Reshaping an antibody against EutS

The target is the bacterial microcompartment shell protein EutS: MNKERIIQEFVPGKQVTLAHLIAHPGEELAKKIGVPDAGAIGIMTLTPGETAMIAGDLAMKAADVHIGFLDRFSGALVIYGTVGAVEEALLQTVSGLGRLLNFTLCELTKS

The starting antibody Fv, with its heavy (H:) and light (L:) chains each numbered sequentially, is: VH: QVQLKQSGPGLVQPSQSLSITCTVSGFSLTNYDIHWVRQSPGKGLEWLGVIWSNGNTDYNTPFTSRLSINKDNSKSQVFFKMNSLQSNDTAIYYCARTLQPWLDYFDYWGQGTLVTVSA VL: DILLTQSPVILSVSPGERVSFSCRASQSVSIFLHWYQQRTNGSPRLLIKYILLLESGIPSRFSGSGSGTDFTLSINSVESEDIADYYCQQTDTLPWTFGAGTKLELK

The predicted pose of the binder on its target:
């Protein structure tokens, strides 16, 4: 069923396609992602891609996190900080995108 | 508190060089970029160039031959130098920051340095 | 270079009125449009980022809207402290550029 997606599923409105927290990622994974050793890494993907800039701004406003990576074309955002700060930043950013911009939201997932 | 403090006002003779130091506090130059913008009656607000957090620079095309921006991360200082000033370079010069390459708005500005080039 | 055309040059309004500032770009700048306020003898102050996001500490009477090439800054009830020049800025393409500004004055 999911493998039979048609092109219309890729003509999205405004949406958060991923919001994920990696707690205690370890030195090796943090290095592969290109961020400092941190308590947690947060990952978001968004459509349209340039709205990752808005998500990055909302995340930094919401909690004490740093941007590790942000790409306006792919819509990817990576943040890092303590587990609590990253979780708060992701939750507030998702909520803000829904409230301010009427994005279709997704649930925060964790690993 | 985030602050950008600029060196004081300047009177510059034609053909001389302008030097301004932007001293920052409350953030690290390894995480933020410093841009330079001037404001004149003739051209309004005009972006001059940037020193990125990694130390690379980009300059607005008209200024590439005479503008140099450098920094010392350990001293939290950014140095702006422009050569061969003429009267139409009279302006208020500002430093301002962004969190590049990620966020591209100027959330904090220096107080401005009035530079007068005598005719 | 992307040209930003602001209109009108001067807005004269009474306190409490709603006012709108126009900024038009010579080509699409996507979401990369920001608004600044500059009071007499002051440095520019960030008001609105990415068309519509209000900067911390900015009163909720300010709002932004638009898309692509046409952008609007609005004040829903002008106060005397809002007397200033207002500038739009694009950051889509280097060199970054500003509009020539709109002056807000009270009648």
């Amino acid at each position: 069923m999911n493998k039979e997606r048609i092109i219309q599923e890729f003509v999205p409105g405004k949406q958060v396609t991923l919001a994920h927290l990696i707690a205690h990622p370890g030195e090796e994974l943090a290095k592969k992602i290109g961020v400092p050793d941190a308590g947690a890494i947060g990952i978001m993907t968004l459509t349209p891609g340039e709205t990752a800039m808005i998500a990055g701004d909302l995340a930094m406003k919401a909690a004490d996190v740093h941007i590790g990576f942000l790409d306006r074309f792919s819509g990817a955002l990576v943040i890092y900080g303590t587990v609590g700060a990253v979780e708060e930043a992701l939750l507030q950013t998702v909520s803000g995108l829904g409230r301010l911009l009427n994005f279709t939201l997704c649930e925060l997932t964790k690993s | 508190q985030v602050q950008l403090k600029q060196s004081g006002p300047g009177l510059v003779q034609p053909s001389q060089s302008l030097s301004i130091t932007c001293t920052v506090s409350g953030f690290s130059l390894t995480n933020y970029d410093i841009h330079w913008v001037r404001q004149s009656p003739g051209k309004g607000l005009e972006w001059l160039g940037v020193i990125w957090s990694n130390g690379n620079t980009d300059y607005n095309t008209p200024f590439t031959s005479r503008l140099s921006i450098n920094k010392d991360n350990s001293k939290s200082q950014v140095f702006f130098k422009m050569n061969s000033l003429q009267s139409n370079d009279t302006a208020i010069y500002y430093c301002a920051r962004t969190l590049q390459p990620w966020l591209d708005y100027f959330d904090y500005w220096g107080q401005g340095t009035l530079v007068t080039v005598s005719a | 270079d992307i040209l930003l055309t602001q209109s009108p040059v001067i807005l004269s309004v009474s306190p409490g009125e709603r006012v709108s500032f126009s900024c038009r770009a010579s080509q699409s700048v996507s979401i990369f449009l920001h608004w600044y306020q500059q009071r007499t003898n002051g440095s520019p102050r960030l008001l609105i980022k990415y068309i519509l996001l209000l900067e911390s500490g900015i009163p909720s009477r300010f709002s932004g809207s638009g898309s692509g090439t046409d952008f609007t800054l609005s004040i829903n009830s002008v106060e005397s402290e809002d007397i200033a020049d207002y500038y739009c800025q694009q950051t889509d393409t280097l060199p970054w550029t500003f509009g020539a500004g709109t002056k807000l004055e009270l009648k």

All structures and effects on binding described here come from computation rather than experiment.

What does L:D92E do in the third light-chain loop? It is predicted to be tolerated, with essentially no change in affinity. L:Asp92 forms a salt bridge with target Arg72, and glutamate forms the same bridge with a side chain one carbon longer. Arginine is flexible and this one sits in a loop, which may let it accommodate the extra length. The starting design stays in place.

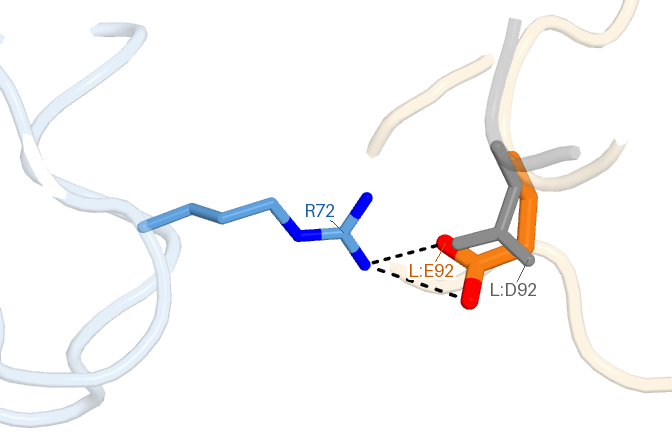
The L:D92E replacement beside target Arg72, with the old side chain in gray, the new one in orange and the target in blue. Throughout, dashed lines are the polar contacts of just the one model drawn; the discussion ignores those that don't recur across predictions.

How does H:Y105K fare in the third heavy-chain loop? Predicted affinity is far lower. H:Tyr105 lies against Asp57, on a target helix, and makes a hydrogen bond to it. Lysine could in principle pair with that acid, but the variant cannot be placed reliably on EutS, so its contacts are unknown. A flexible, charged chain is probably a poor substitute for a ring that both packs and holds a hydroxyl in position. Tyrosine stays.

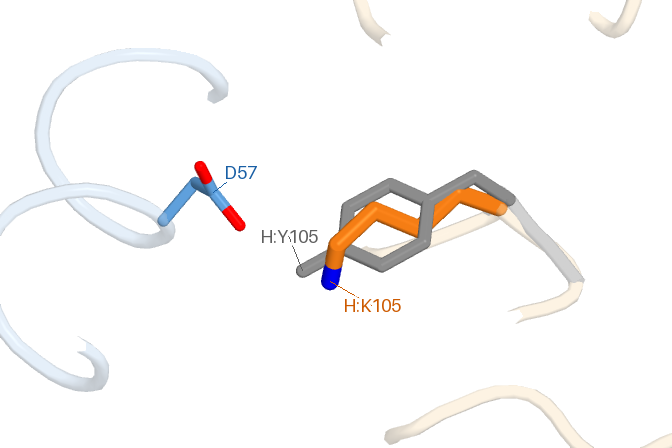
H:Y105K near target Asp57, with the variant laid onto the earlier design's pose.

What about H:L103I, in the same loop? This step is computed to be strongly unfavorable. H:Leu103 touches target Asp57 and Ile67, spanning a helix and a strand, whereas the isoleucine variant has no well-defined binding arrangement. The two side chains are the same size, but isoleucine branches right beside the backbone, which may crowd the loop or put bulk where it does not fit. Leucine is retained.

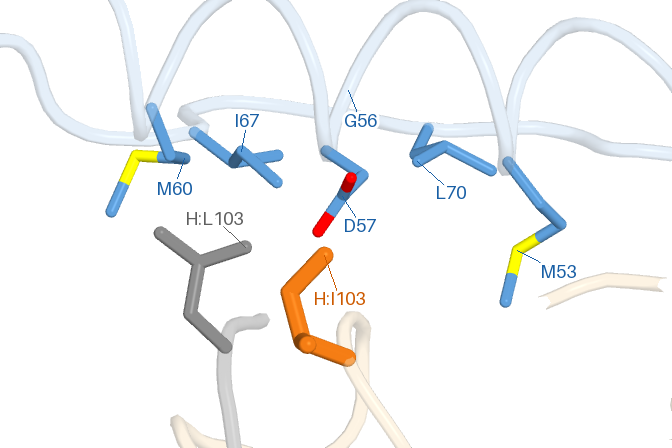
H:L103I among target Met53, Gly56, Asp57, Met60, Ile67 and Leu70.

What happens when H:W102F and L:S30Y are made together? The pair is predicted to be advantageous. In the third heavy-chain loop, H:Trp102 rests on the target strand formed by Ile67, Gly68, Phe69 and Leu70. Phenylalanine covers the same stretch, so a smaller ring appears sufficient for this largely nonpolar surface. In the first light-chain loop, L:Ser30 gives up a hydrogen bond to target Glu50, and the new tyrosine only grazes Glu50 and Arg72. These contacts do not readily explain the gain, and neither replacement can be credited alone. Both enter the best design so far.

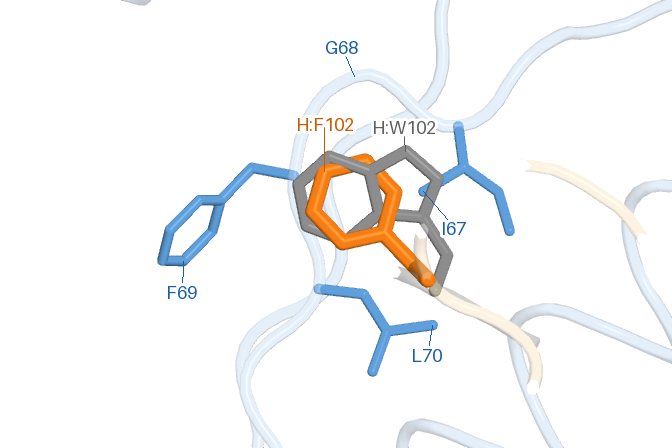
H:W102F against target Ile67, Gly68, Phe69 and Leu70.

What is the effect of H:I34V, in the first heavy-chain loop? Predicted affinity is about the same as for the best design so far. Neither isoleucine nor the slightly smaller valine makes lasting contact with EutS, so the missing methyl group probably matters little to the interface. The replacement is not carried forward.

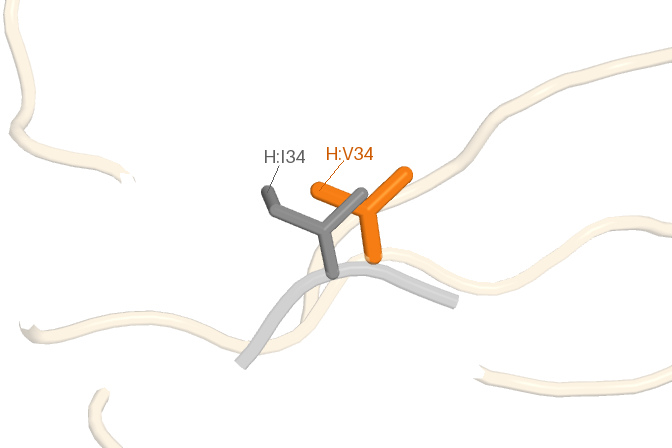
H:I34V, with no target residue close enough to be drawn.

How does L:D92E behave now that H:Phe102 and L:Tyr30 are present? This time the variant is expected to be a weaker binder. The salt bridge with target Arg72 survives, but elsewhere L:Leu53 loses contact with target Asp57. The longer side chain may shift the light chain a little in this setting, a reminder that the same replacement can fare differently as other residues change. Aspartate stays.

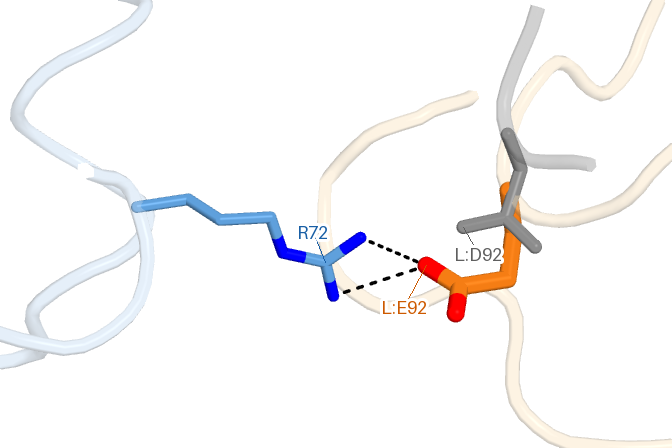
L:D92E next to target Arg72.

What does arginine do at the heavy-chain tyrosine, in H:Y105R? It is predicted to be severely damaging. The modelling yields no dependable complex to set against the packing and hydrogen bond of H:Tyr105 at target Asp57. With lysine and arginine faring alike, an opposite charge seems insufficient to stand in for the tyrosine's shape, and the step is discarded.

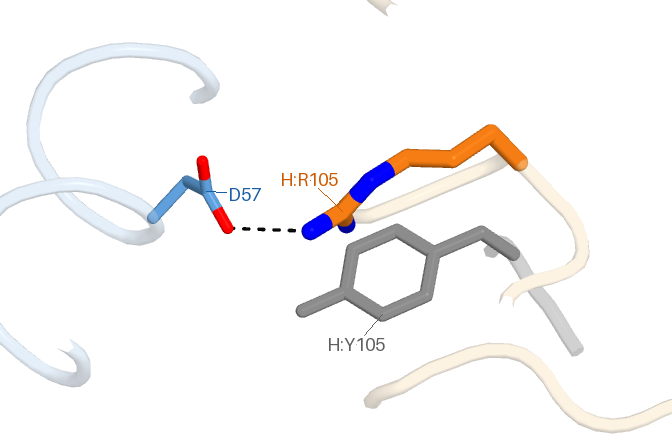
H:Y105R beside target Asp57.

And H:L103I, repeated on the best design so far? Predicted affinity is again far lower. Leucine still contacts target Asp57 and Ile67, while the isoleucine variant's position remains uncertain. The same result in two backgrounds suggests that this site is sensitive to side-chain shape, and that being hydrophobic is not enough. The design is left as it is.

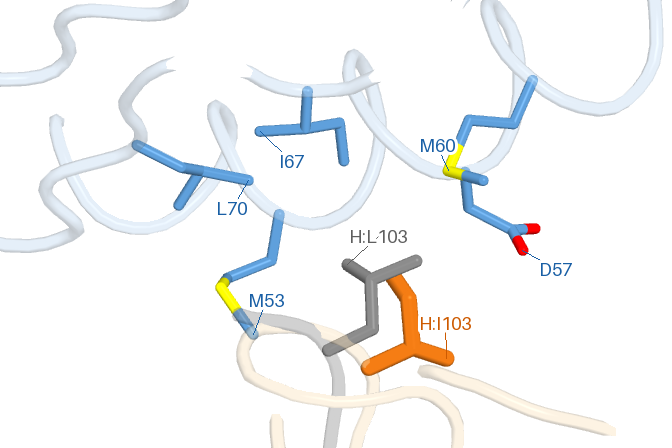
H:L103I with target Met53, Asp57, Met60, Ile67 and Leu70.

What comes of combining H:L103F with H:Y105P? The combination is computed to be highly unfavorable and is not kept. Beforehand, both heavy-chain residues touch target Asp57, and the leucine also reaches Ile67. Afterward, no trustworthy contacts can be assigned. Proline lacks tyrosine's aromatic ring and hydroxyl and constrains the backbone, while phenylalanine adds bulk. This step alone cannot separate their effects.

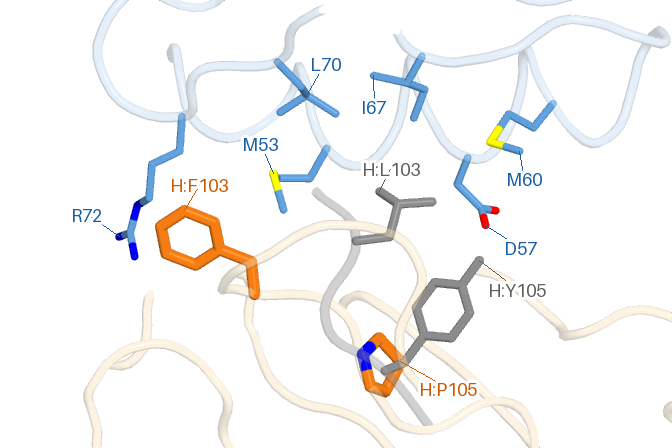
H:L103F and H:Y105P laid onto the earlier design's pose, with target Met53, Asp57, Met60, Ile67, Leu70 and Arg72.

How does L:Y50F play out in the second light-chain loop? The variant is expected to be a much weaker binder. L:Tyr50 sits against Met53 and Ile54 on the target helix. Phenylalanine would seem well suited to those nonpolar neighbors, yet the variant finds no convincing placement. Only a hydroxyl is removed, and the tyrosine's contacts do not explain why it matters so much. L:Tyr50 remains.

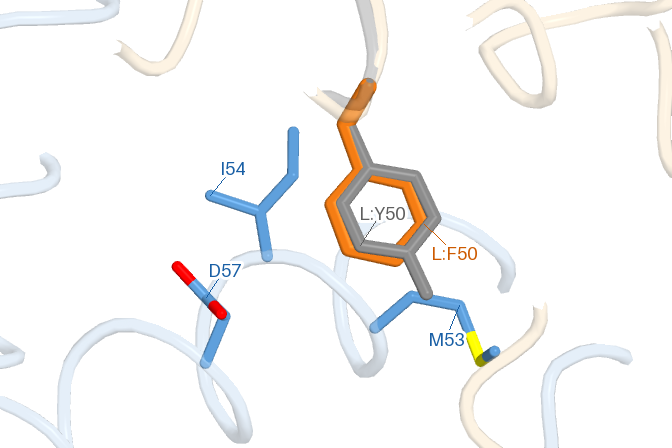
L:Y50F laid onto the earlier design's pose, near target Met53, Ile54 and Asp57.

What does H:L103F do by itself? Predicted affinity is higher, making this the best design so far. Phenylalanine keeps the leucine's contacts with target Asp57 and Ile67 and extends to Gly56, Met60 and Leu70, although H:Tyr105 stops packing against Asp57. The broad ring plausibly fills the space between helix and strand more completely, without isoleucine's branch beside the backbone. The earlier paired loss therefore probably arises from the proline, alone or in combination with this ring.

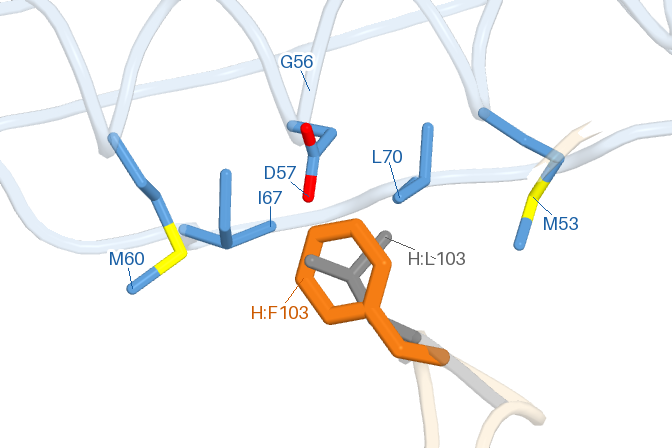
H:L103F among target Met53, Gly56, Asp57, Met60, Ile67 and Leu70.

What follows from L:F32R, in the first light-chain loop? This replacement is predicted to be very damaging. L:Phe32 lies against target Glu50, Met53 and Arg72, and with arginine there the binding geometry is unresolved. Although arginine might pair with Glu50, it would also bring positive charge toward Arg72 and take an aromatic surface away from Met53. Either could contribute to the loss. Phenylalanine is kept.

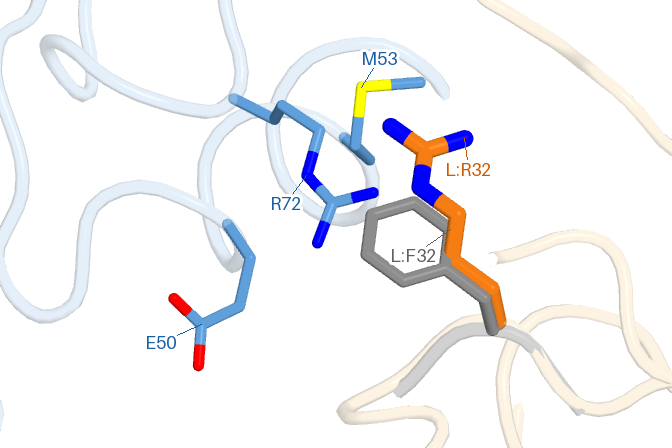
L:F32R laid onto the earlier design's pose, with target Glu50, Met53 and Arg72.

What about L:K49E, a charge reversal in the light-chain framework? It is computed to be favorable and joins the best design so far. L:Lys49 forms a salt bridge with target Asp57 but lies near the like-charged Lys61. Glutamate reverses the arrangement, bridging to Lys61 while still touching Asp57, whose charge it now shares. Meanwhile, H:Tyr105 regains its packing against Asp57, and L:Tyr50 reaches that residue too. Since either charge brings both attraction and repulsion, the benefit may come from engaging Lys61 while the tyrosines settle around Asp57.

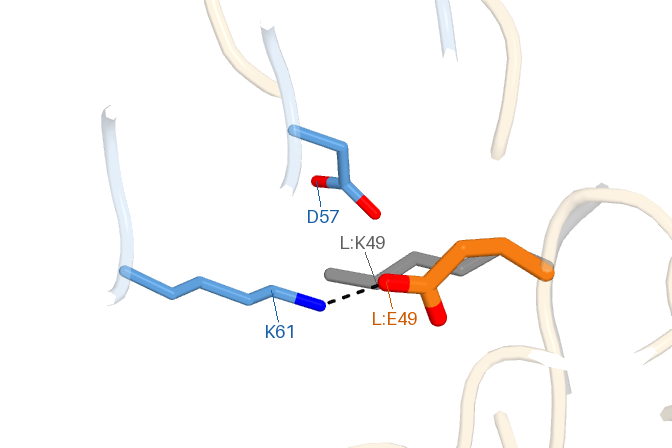
L:K49E with target Asp57 and Lys61.

How do H:F103N and L:D92S fare together? Predicted affinity is much lower, and neither is adopted. The small, polar asparagine keeps no steady contact where H:Phe103 meets target Gly56, Asp57, Met60, Ile67 and Leu70, and serine gives up the salt bridge with Arg72. The heavy-chain loop appears to resettle: H:Pro101 now touches Ile67 and Leu70, H:Phe102 gains Met53 but loses Phe69, and H:Tyr105 no longer packs against Asp57. Lost nonpolar packing and lost charge pairing are both plausible causes, in unknown proportions.

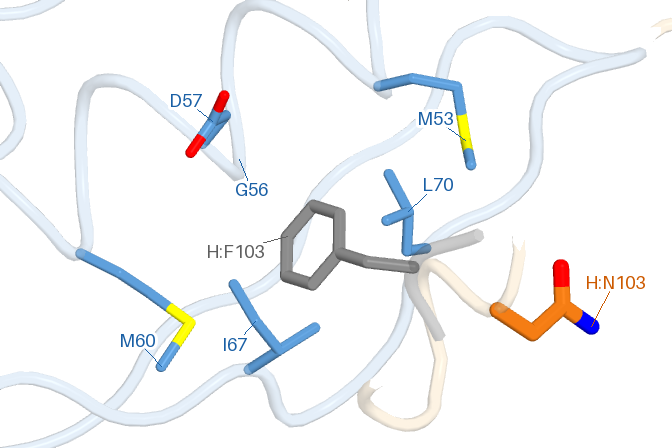
H:F103N among target Met53, Gly56, Asp57, Met60, Ile67 and Leu70.

What does adding a hydroxyl through H:F102Y do? It is predicted to be tolerated, with no clear gain or loss. Both rings rest on target Ile67, Phe69 and Leu70. Tyrosine adds a hydrogen bond to the backbone of Gly68, and elsewhere L:Ile31 picks up contact with Met53. The new bond may only repay the cost of taking the hydroxyl out of water. H:Phe102 stays.

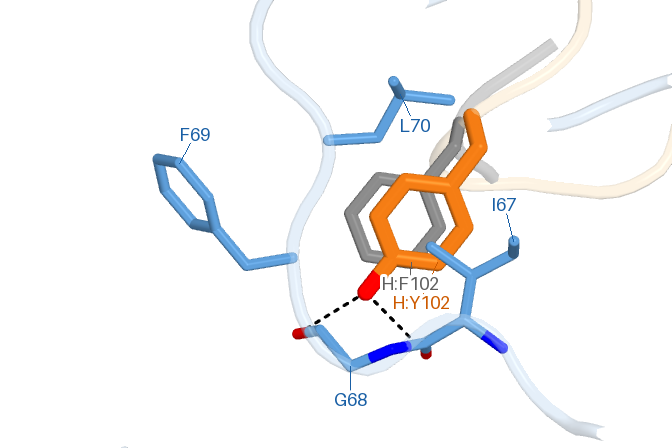
H:F102Y against target Ile67, Gly68, Phe69 and Leu70.

The best design overall carries H:W102F, H:L103F, L:S30Y and L:K49E. Its interface is modelled with confidence, and it is expected to be a much stronger binder than the starting antibody. Its sequence is: VH: QVQLKQSGPGLVQPSQSLSITCTVSGFSLTNYDIHWVRQSPGKGLEWLGVIWSNGNTDYNTPFTSRLSINKDNSKSQVFFKMNSLQSNDTAIYYCARTLQPFFDYFDYWGQGTLVTVSA VL: DILLTQSPVILSVSPGERVSFSCRASQSVYIFLHWYQQRTNGSPRLLIEYILLLESGIPSRFSGSGSGTDFTLSINSVESEDIADYYCQQTDTLPWTFGAGTKLELK

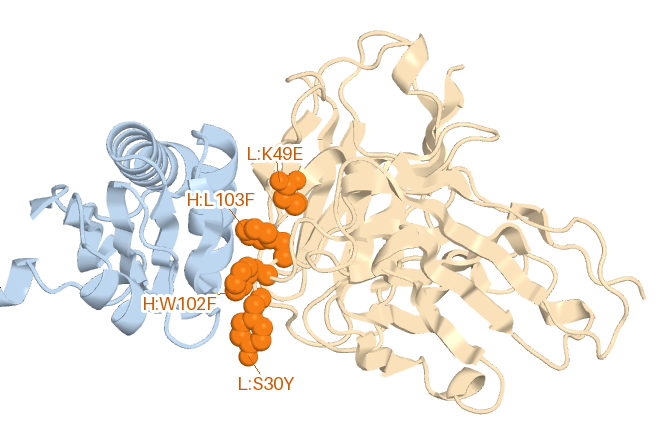
The whole final complex, with EutS in pale blue, the antibody in pale orange and the side chains that differ from the start as orange spheres.

Taken together, the predictions favor a binder that lays aromatic rings across the nonpolar surface of the EutS helix and its neighboring strand. H:Phe103 reaches from target Gly56, Asp57 and Met60 to Ile67 and Leu70, and is preferred over leucine, with isoleucine far behind. Beside it, phenylalanine and tyrosine serve about equally at H:102, covering Ile67, Phe69 and Leu70. Along the helix, the favored residues are H:Tyr105, hydrogen bonded to Asp57, L:Tyr50 against Met53, Ile54 and Asp57, and L:Phe32 against Glu50 and Met53. L:Ile31, L:Leu52 and L:Leu53 add nonpolar contact around target Ile54, Leu100 and Leu101, though no step tests them.

Around those rings, the predictions favor acidic partners for the target's basic residues. Glutamate at L:49 pairs with Lys61, as does L:Glu55 in the final model, and aspartate at L:92 pairs with Arg72, where glutamate is at best neutral. They argue against trading H:Tyr105 or L:Phe32 for a positive charge merely because a target acid is nearby, and against the combinations that put proline at H:105 or small polar residues at H:103 and L:92. Even changes that look conservative, such as moving a branch at H:103 or removing the hydroxyl of L:Tyr50, carry a large predicted cost against this target.